Client: Which surface of the target does this nanobody cover? The target is a bacterial PemK/MazF family toxin from a type II toxin-antitoxin system, with this sequence: MILPIQIVLASLKAGAVIRMNTVFPDGSSAIKRLIVLTNKNEELVLALTTTSNINSPKRDYGKEDIFIKANSEKAFNLDTYIQLNRVIPINTEKIKIDYHQHELIILGEISVHLLEQVYQSIEKSELIEQKFISLILEEKIK

The starting nanobody is: DVQLVESGGGLVQPGGSLRLSCAASESIFSGRSMAWYRQGPGEQRELVAVIFSDGDTHYADSVKGRFTISRDNAKNMVYLLMSNLRPEDTAVYYCNRFFGEPWGQGTQVTVSS

Consultant: It covers the toxin's largely hydrophobic N-terminal stretch, including a helix, along with a neighbouring strand and nearby loops. Numbering is sequential along each chain and follows no antibody scheme. On the target, Ile7, Ala10 and Ser11 lie in the helix, Ile106 to Glu109 in the strand, and Leu3, Lys13 and Lys74 in loops. Every structure and every change in binding here is computed rather than measured.

Client: If we make R32H and F52V, do we lose affinity?

Consultant: Yes, predicted affinity falls sharply. In the template, meaning the best design so far, Arg32 of CDR1 hydrogen-bonds to the backbone of target Glu109, and Phe52 of CDR2 rests against target Ala10, Ser11 and Lys13. The variant has no reliable pose. Valine may be too short to cover that patch, but the two swaps cannot be judged separately. The starting design remains the template.

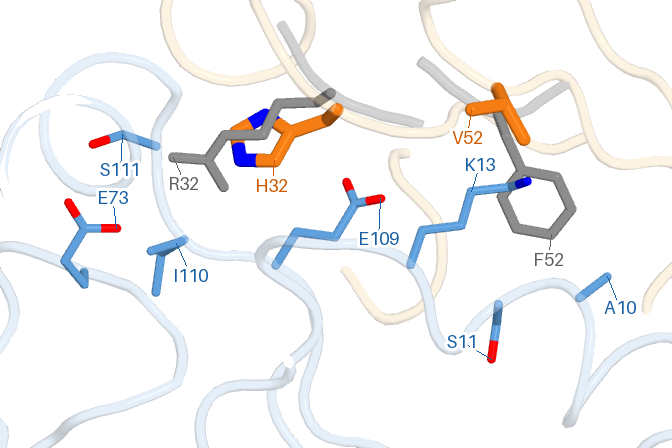
F52V and R32H on the earlier design's pose, with old side chains gray, new ones orange and target residues blue, including Ala10, Ser11, Lys13 and Glu109. Here and below, any dashes link polar atoms that lie close in one sampled model; the text follows the consensus of the predictions, so the two can differ.

Client: How would you describe the impact of F52N alone on binding?

Consultant: Strongly negative, the prediction says, so the template stays. A small polar amide replaces the ring lying on target Ala10, Ser11 and Lys13, and the binder can no longer be placed with confidence. This suggests the patch needs the broad nonpolar face that phenylalanine supplies.

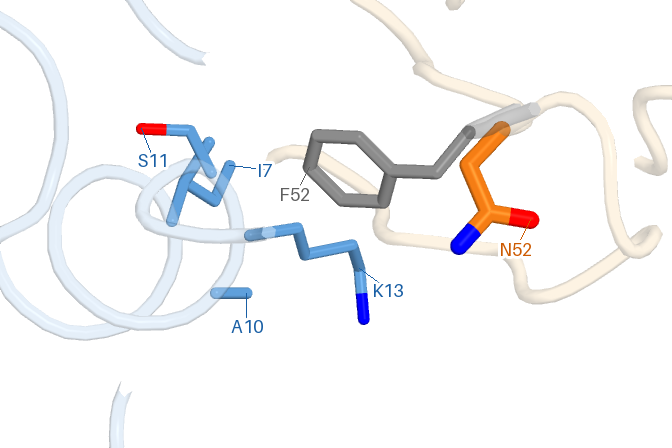
F52N on the earlier design's pose, beside target Ile7, Ala10, Ser11 and Lys13.

Client: Is the variant with D56Y and Y59D an improvement or a regression?

Consultant: A large predicted regression, and neither swap is kept. In CDR2, Asp56 forms a salt bridge with target Lys13, while Tyr59 only grazes target Ile7. No dependable complex emerges for the variant. Losing the charge pair is a plausible cause, though replacing Tyr59 could also unsettle the nanobody itself.

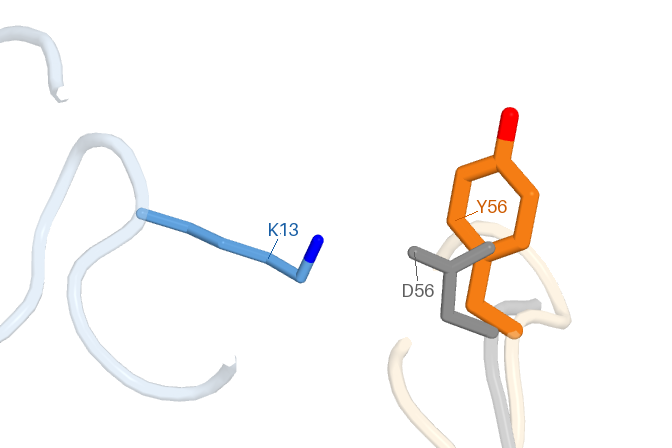
D56Y on the earlier design's pose, beside target Lys13.

Client: Does the variant with R32F and G100Y still hold onto the target as well as before?

Consultant: Yes, and it is predicted to hold even better. Binder position 32 trades its hydrogen bond to the backbone of target Glu109 for a ring lying against Glu109 and Ser111. In CDR3, Gly100 has no lasting contact, whereas Tyr100 leans on target Lys74. Aromatic rings can cover the carbon portions of polar side chains, which may explain the gain, though either swap could be responsible. This variant becomes the template.

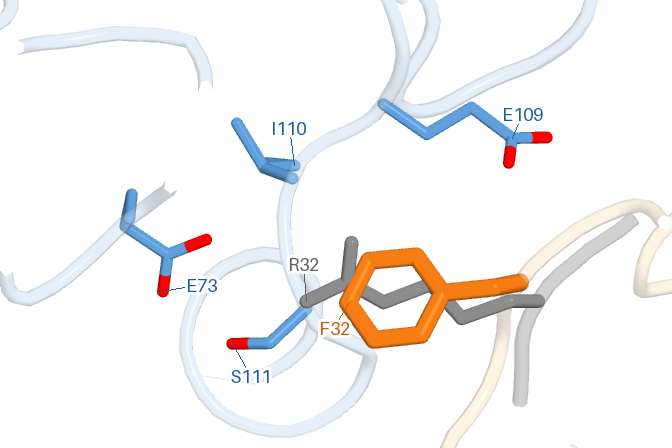
R32F beside target Glu73, Glu109, Ile110 and Ser111.

Client: In which direction does H58E push binding?

Consultant: Upward, by the prediction. In the template, His58 of CDR2 sits against target Ala10, while Glu58 reaches both Ile7 and Ala10. No salt bridge appears, so the benefit may come from a flexible side chain fitting its carbon stem along the helix. Glu58 joins the template.

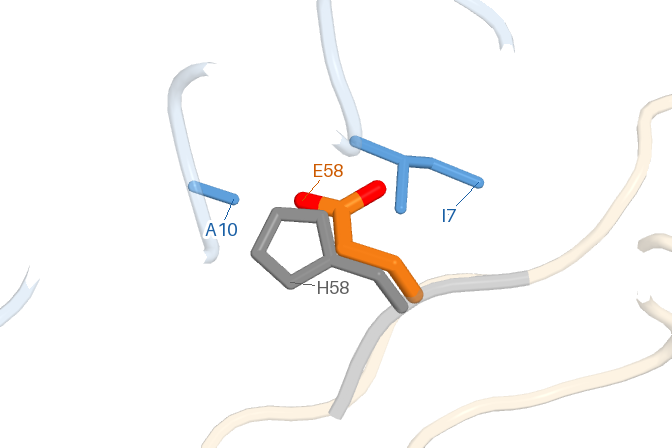
H58E beside target Ile7 and Ala10.

Client: True or false: the variant with F52Y and R97Y binds less tightly than the template.

Consultant: True, it is expected to bind far less tightly. Binder Phe52 covers target Ala10, Ser11 and Lys13, while Arg97 of CDR3 just brushes target Lys74 and Glu109. With both tyrosines, the pose is too uncertain to give contacts. Even an added hydroxyl may fit poorly at 52, but the swap at 97 could also do the damage. Both are dropped.

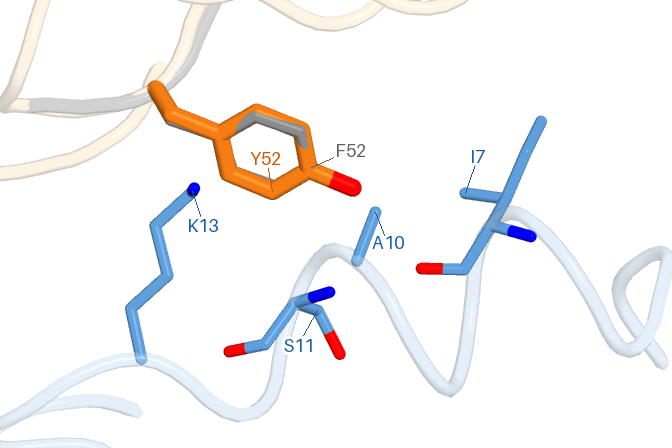
F52Y on the earlier design's pose, beside target Ile7, Ala10, Ser11 and Lys13.

Client: If we make G31R, do we lose affinity?

Consultant: Yes, computed affinity falls. Gly31 in CDR1 hardly reaches target Val112, whereas arginine settles against it, so the contacts do not explain the loss. Perhaps the loop benefits from glycine's flexibility, or a charge is unwelcome beside valine. The template keeps Gly31.

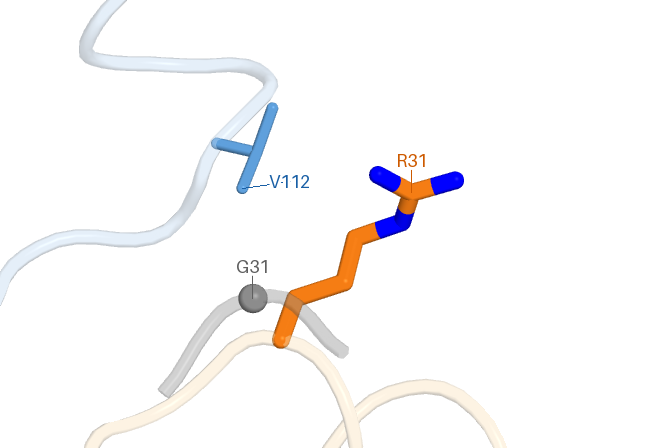
G31R beside target Val112.

Client: How would you describe the impact of F52I with F99I?

Consultant: Very negative in the prediction, so the template is unchanged. Binder Phe52 lies on target Ala10, Ser11 and Lys13, and Phe99 of CDR3 on target Leu3 and Ile106. The variant finds no convincing placement. Isoleucine is hydrophobic too, so shape or size probably matters at one or both sites. Given the F52N result, I suspect position 52.

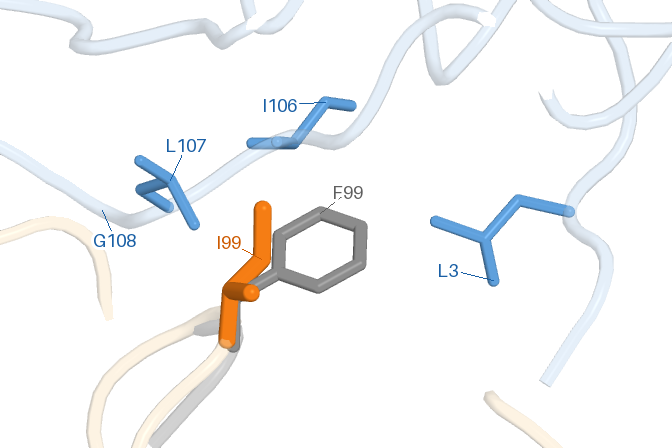
F99I on the earlier design's pose, beside target Leu3, Ile106, Leu107 and Gly108.

Client: Is the variant with F99L and E101Q an improvement or a regression over the template?

Consultant: A predicted improvement, and it becomes the template. Binder Leu99 meets target Leu3 and Ile106 just as phenylalanine does, so this hydrophobic spot apparently needs no ring. Further along CDR3, neither Glu101 nor Gln101 makes sustained contact. The contacts leave the gain unexplained: it might reflect leucine's fit, the removal of a negative charge, or both.

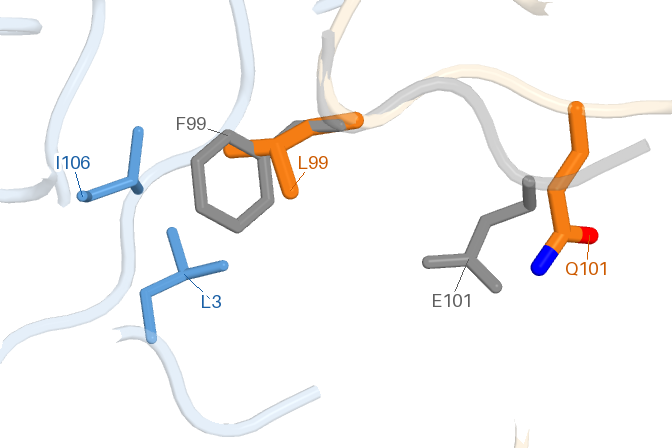
F99L and E101Q, shown with target Leu3 and Ile106.

Client: Does the variant with F29S, S53A and L99V still hold onto the target as well?

Consultant: Yes, and its modelled binding is better still. Positions 29 in CDR1 and 53 in CDR2 make no consistent target contact before or after. Binder Val99 keeps target Ile106 but gives up Leu3, and binder Arg97 gains a hydrogen bond to the backbone of target Glu109. The loops may settle differently and allow that bond, though no single swap can take the credit. All three enter the template.

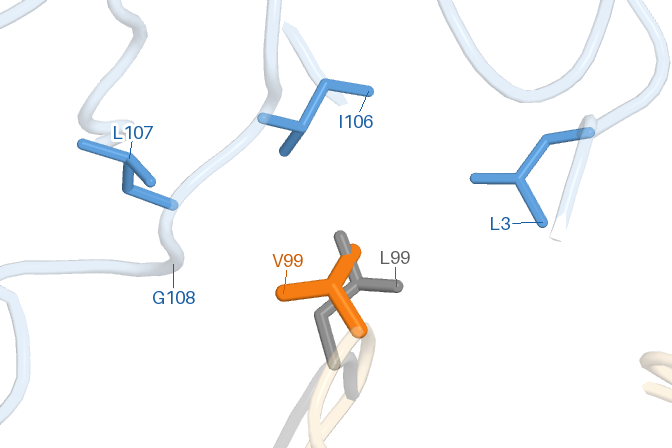
L99V beside target Leu3, Ile106, Leu107 and Gly108.

Client: In which direction do F32N and F52Y push binding?

Consultant: Steeply downward, as computed, and both are discarded. In the template, Phe32 covers target Glu109 and Ser111, and Phe52 covers target Ala10, Ser11 and Lys13. The variant has no trustworthy pose. Tyr52 again accompanies a large loss, but again with a partner, and removing the ring at 32 may be costly in itself.

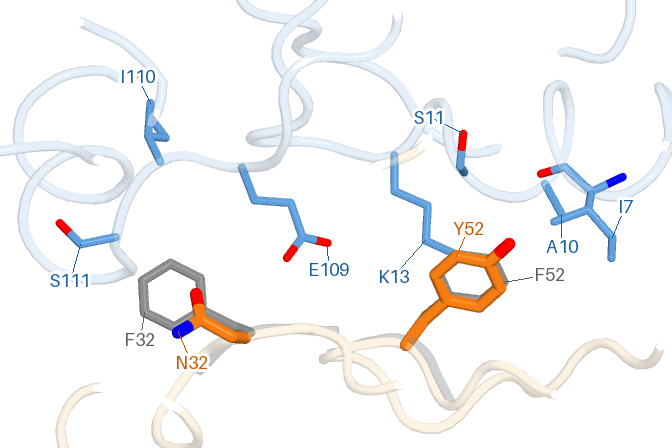
F52Y and F32N on the earlier design's pose, with target Ala10, Ser11, Lys13, Glu109 and Ser111.

Client: True or false: the variant with S33H, Y59H and Y100A binds less tightly than the template.

Consultant: True, predicted binding is much weaker. Ser33 of CDR1 hydrogen-bonds to target Glu109 through both backbone and side chain, while the bulkier His33 only skims target Lys13 and Glu109. Binder Tyr100 rests on target Lys74 and hydrogen-bonds to the backbone of target Leu107, and alanine does neither. Binder position 59 loses its faint touch on target Gln6 and Ile7.

The effects spread, too. Binder Phe32 leaves target Ser111, and binder Arg97 exchanges its bond to the backbone of target Glu109 for a salt bridge with that residue. The new charge pair seems unable to make up for a looser hold along the strand. The template stands.

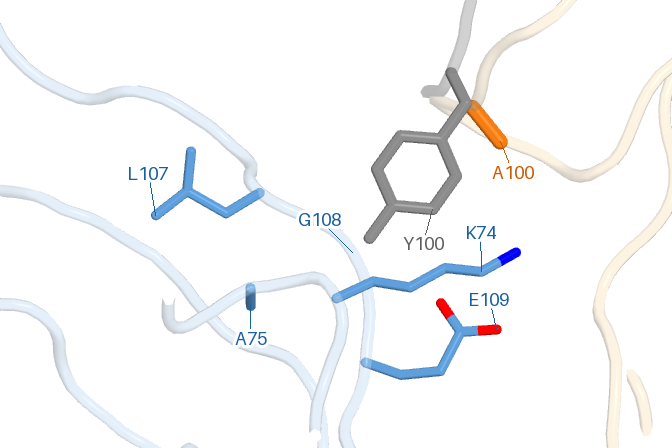
Y100A beside target Lys74, Ala75, Leu107, Gly108 and Glu109.

Client: If we make F32Q and Y100R, do we lose affinity?

Consultant: Yes, expected affinity drops a long way, so neither swap is kept. Where binder Phe32 covers target Glu109 and Ser111, glutamine scarcely meets Glu109. Binder Arg100 only grazes target Lys74 and Leu107, without tyrosine's packing or hydrogen bond. Binder Arg97 also loses its bond to the backbone of target Glu109 and lies against target Lys74, a like charge. Lost ring packing and crowded positive charges probably both contribute.

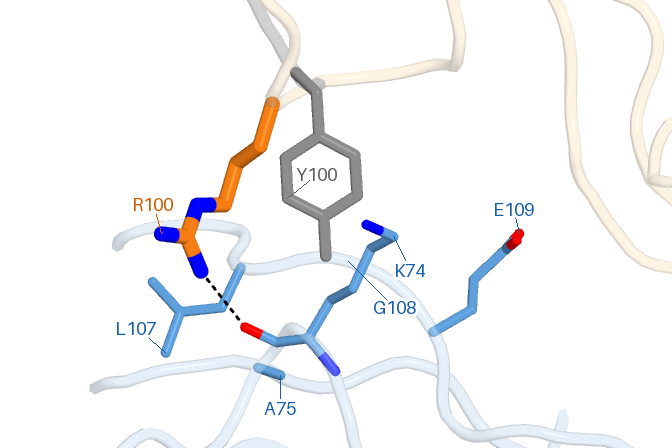
Y100R beside target Lys74, Ala75, Leu107, Gly108 and Glu109.

Client: How would you describe the impact of D54R with R97K?

Consultant: Severely negative, going by the prediction. Asp54 of CDR2 lies against target Lys13 and forms a salt bridge with it, while binder Arg97 bonds to the backbone of target Glu109. The variant cannot be positioned reliably. Arginine at 54 would likely turn attraction into repulsion, and lysine at 97 may not reproduce arginine's bonding geometry. We keep the template.

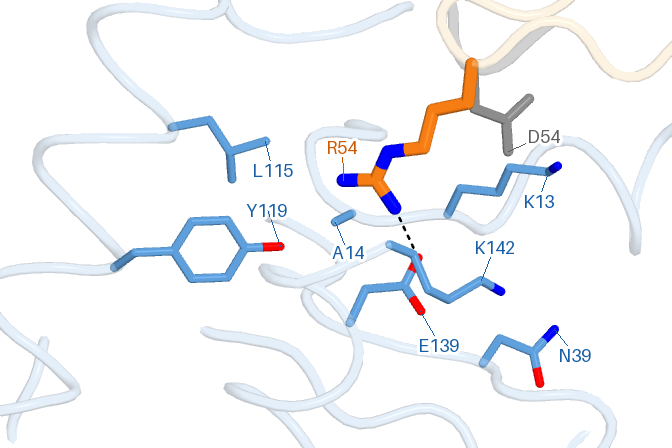
D54R with target residues including Lys13, Ala14 and Asn39.

Client: Is the variant with F52W and F98Y an improvement or a regression?

Consultant: A major regression in computed binding, so it is set aside. Binder Phe52 covers target Ala10, Ser11 and Lys13, and Phe98 of CDR3 covers target Leu3, Ile7 and Ser11. Both replacements are aromatic, yet no credible pose results. The helix face may leave little room for a larger ring or a buried hydroxyl, though the pair does not tell us which.

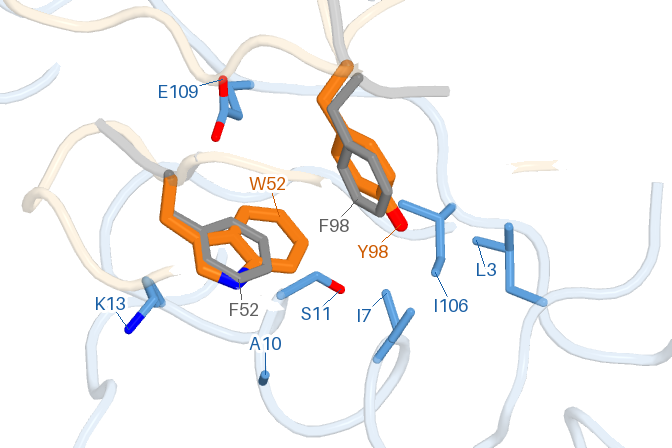
F98Y and F52W on the earlier design's pose, with target Leu3, Ile7, Ala10, Ser11 and Lys13.

Client: Which design comes out best overall?

Consultant: The template carrying F29S, R32F, S53A, H58E, F99V, G100Y and E101Q relative to the start. It is predicted to bind far better than the starting design, and its modelled interface is confident. Its sequence is: DVQLVESGGGLVQPGGSLRLSCAASESISSGFSMAWYRQGPGEQRELVAVIFADGDTEYADSVKGRFTISRDNAKNMVYLLMSNLRPEDTAVYYCNRFVYQPWGQGTQVTVSS

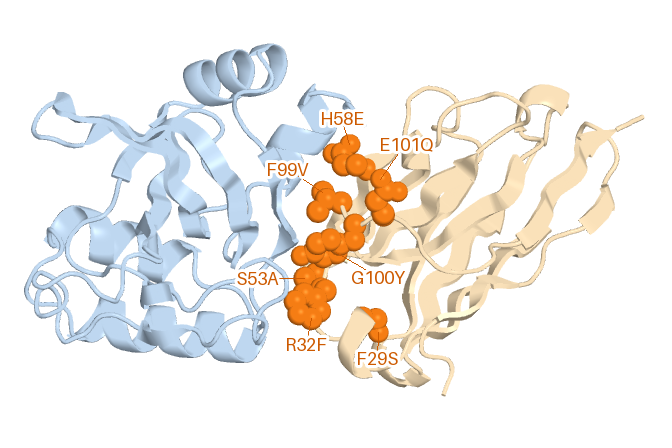
The whole final complex, with the target pale blue, the binder pale orange and the side chains that differ from the start as orange spheres.

Client: So what does this target want from a binder?

Consultant: The predictions favor nonpolar cover for the target's N-terminal stretch, from binder Phe52 and Phe98, with framework Leu47 on target Leu3 and Ile7. Framework Tyr37 and Arg45 cover target Met1, and glutamate is preferred to histidine at binder position 58, beside the helix. Target Lys13 appears to want acidic partners, here Asp54 and Asp56.

Along the strand, they favor hydrogen bonds from binder Ser33 and Arg97 to target Glu109, a ring at 32, and a hydrophobic side chain such as valine at 99 against target Ile106. Tyrosine at 100 offers both a ring for target Lys74 and a hydrogen bond for the backbone of target Leu107.

They argue against arginine at binder position 31, added positive charge near target Lys13 or Lys74, and above all replacing Phe52. Every variant that changes it fares far worse, although only asparagine is tested alone. Most of the other preferences also rest on combined swaps, so they are less certain residue by residue.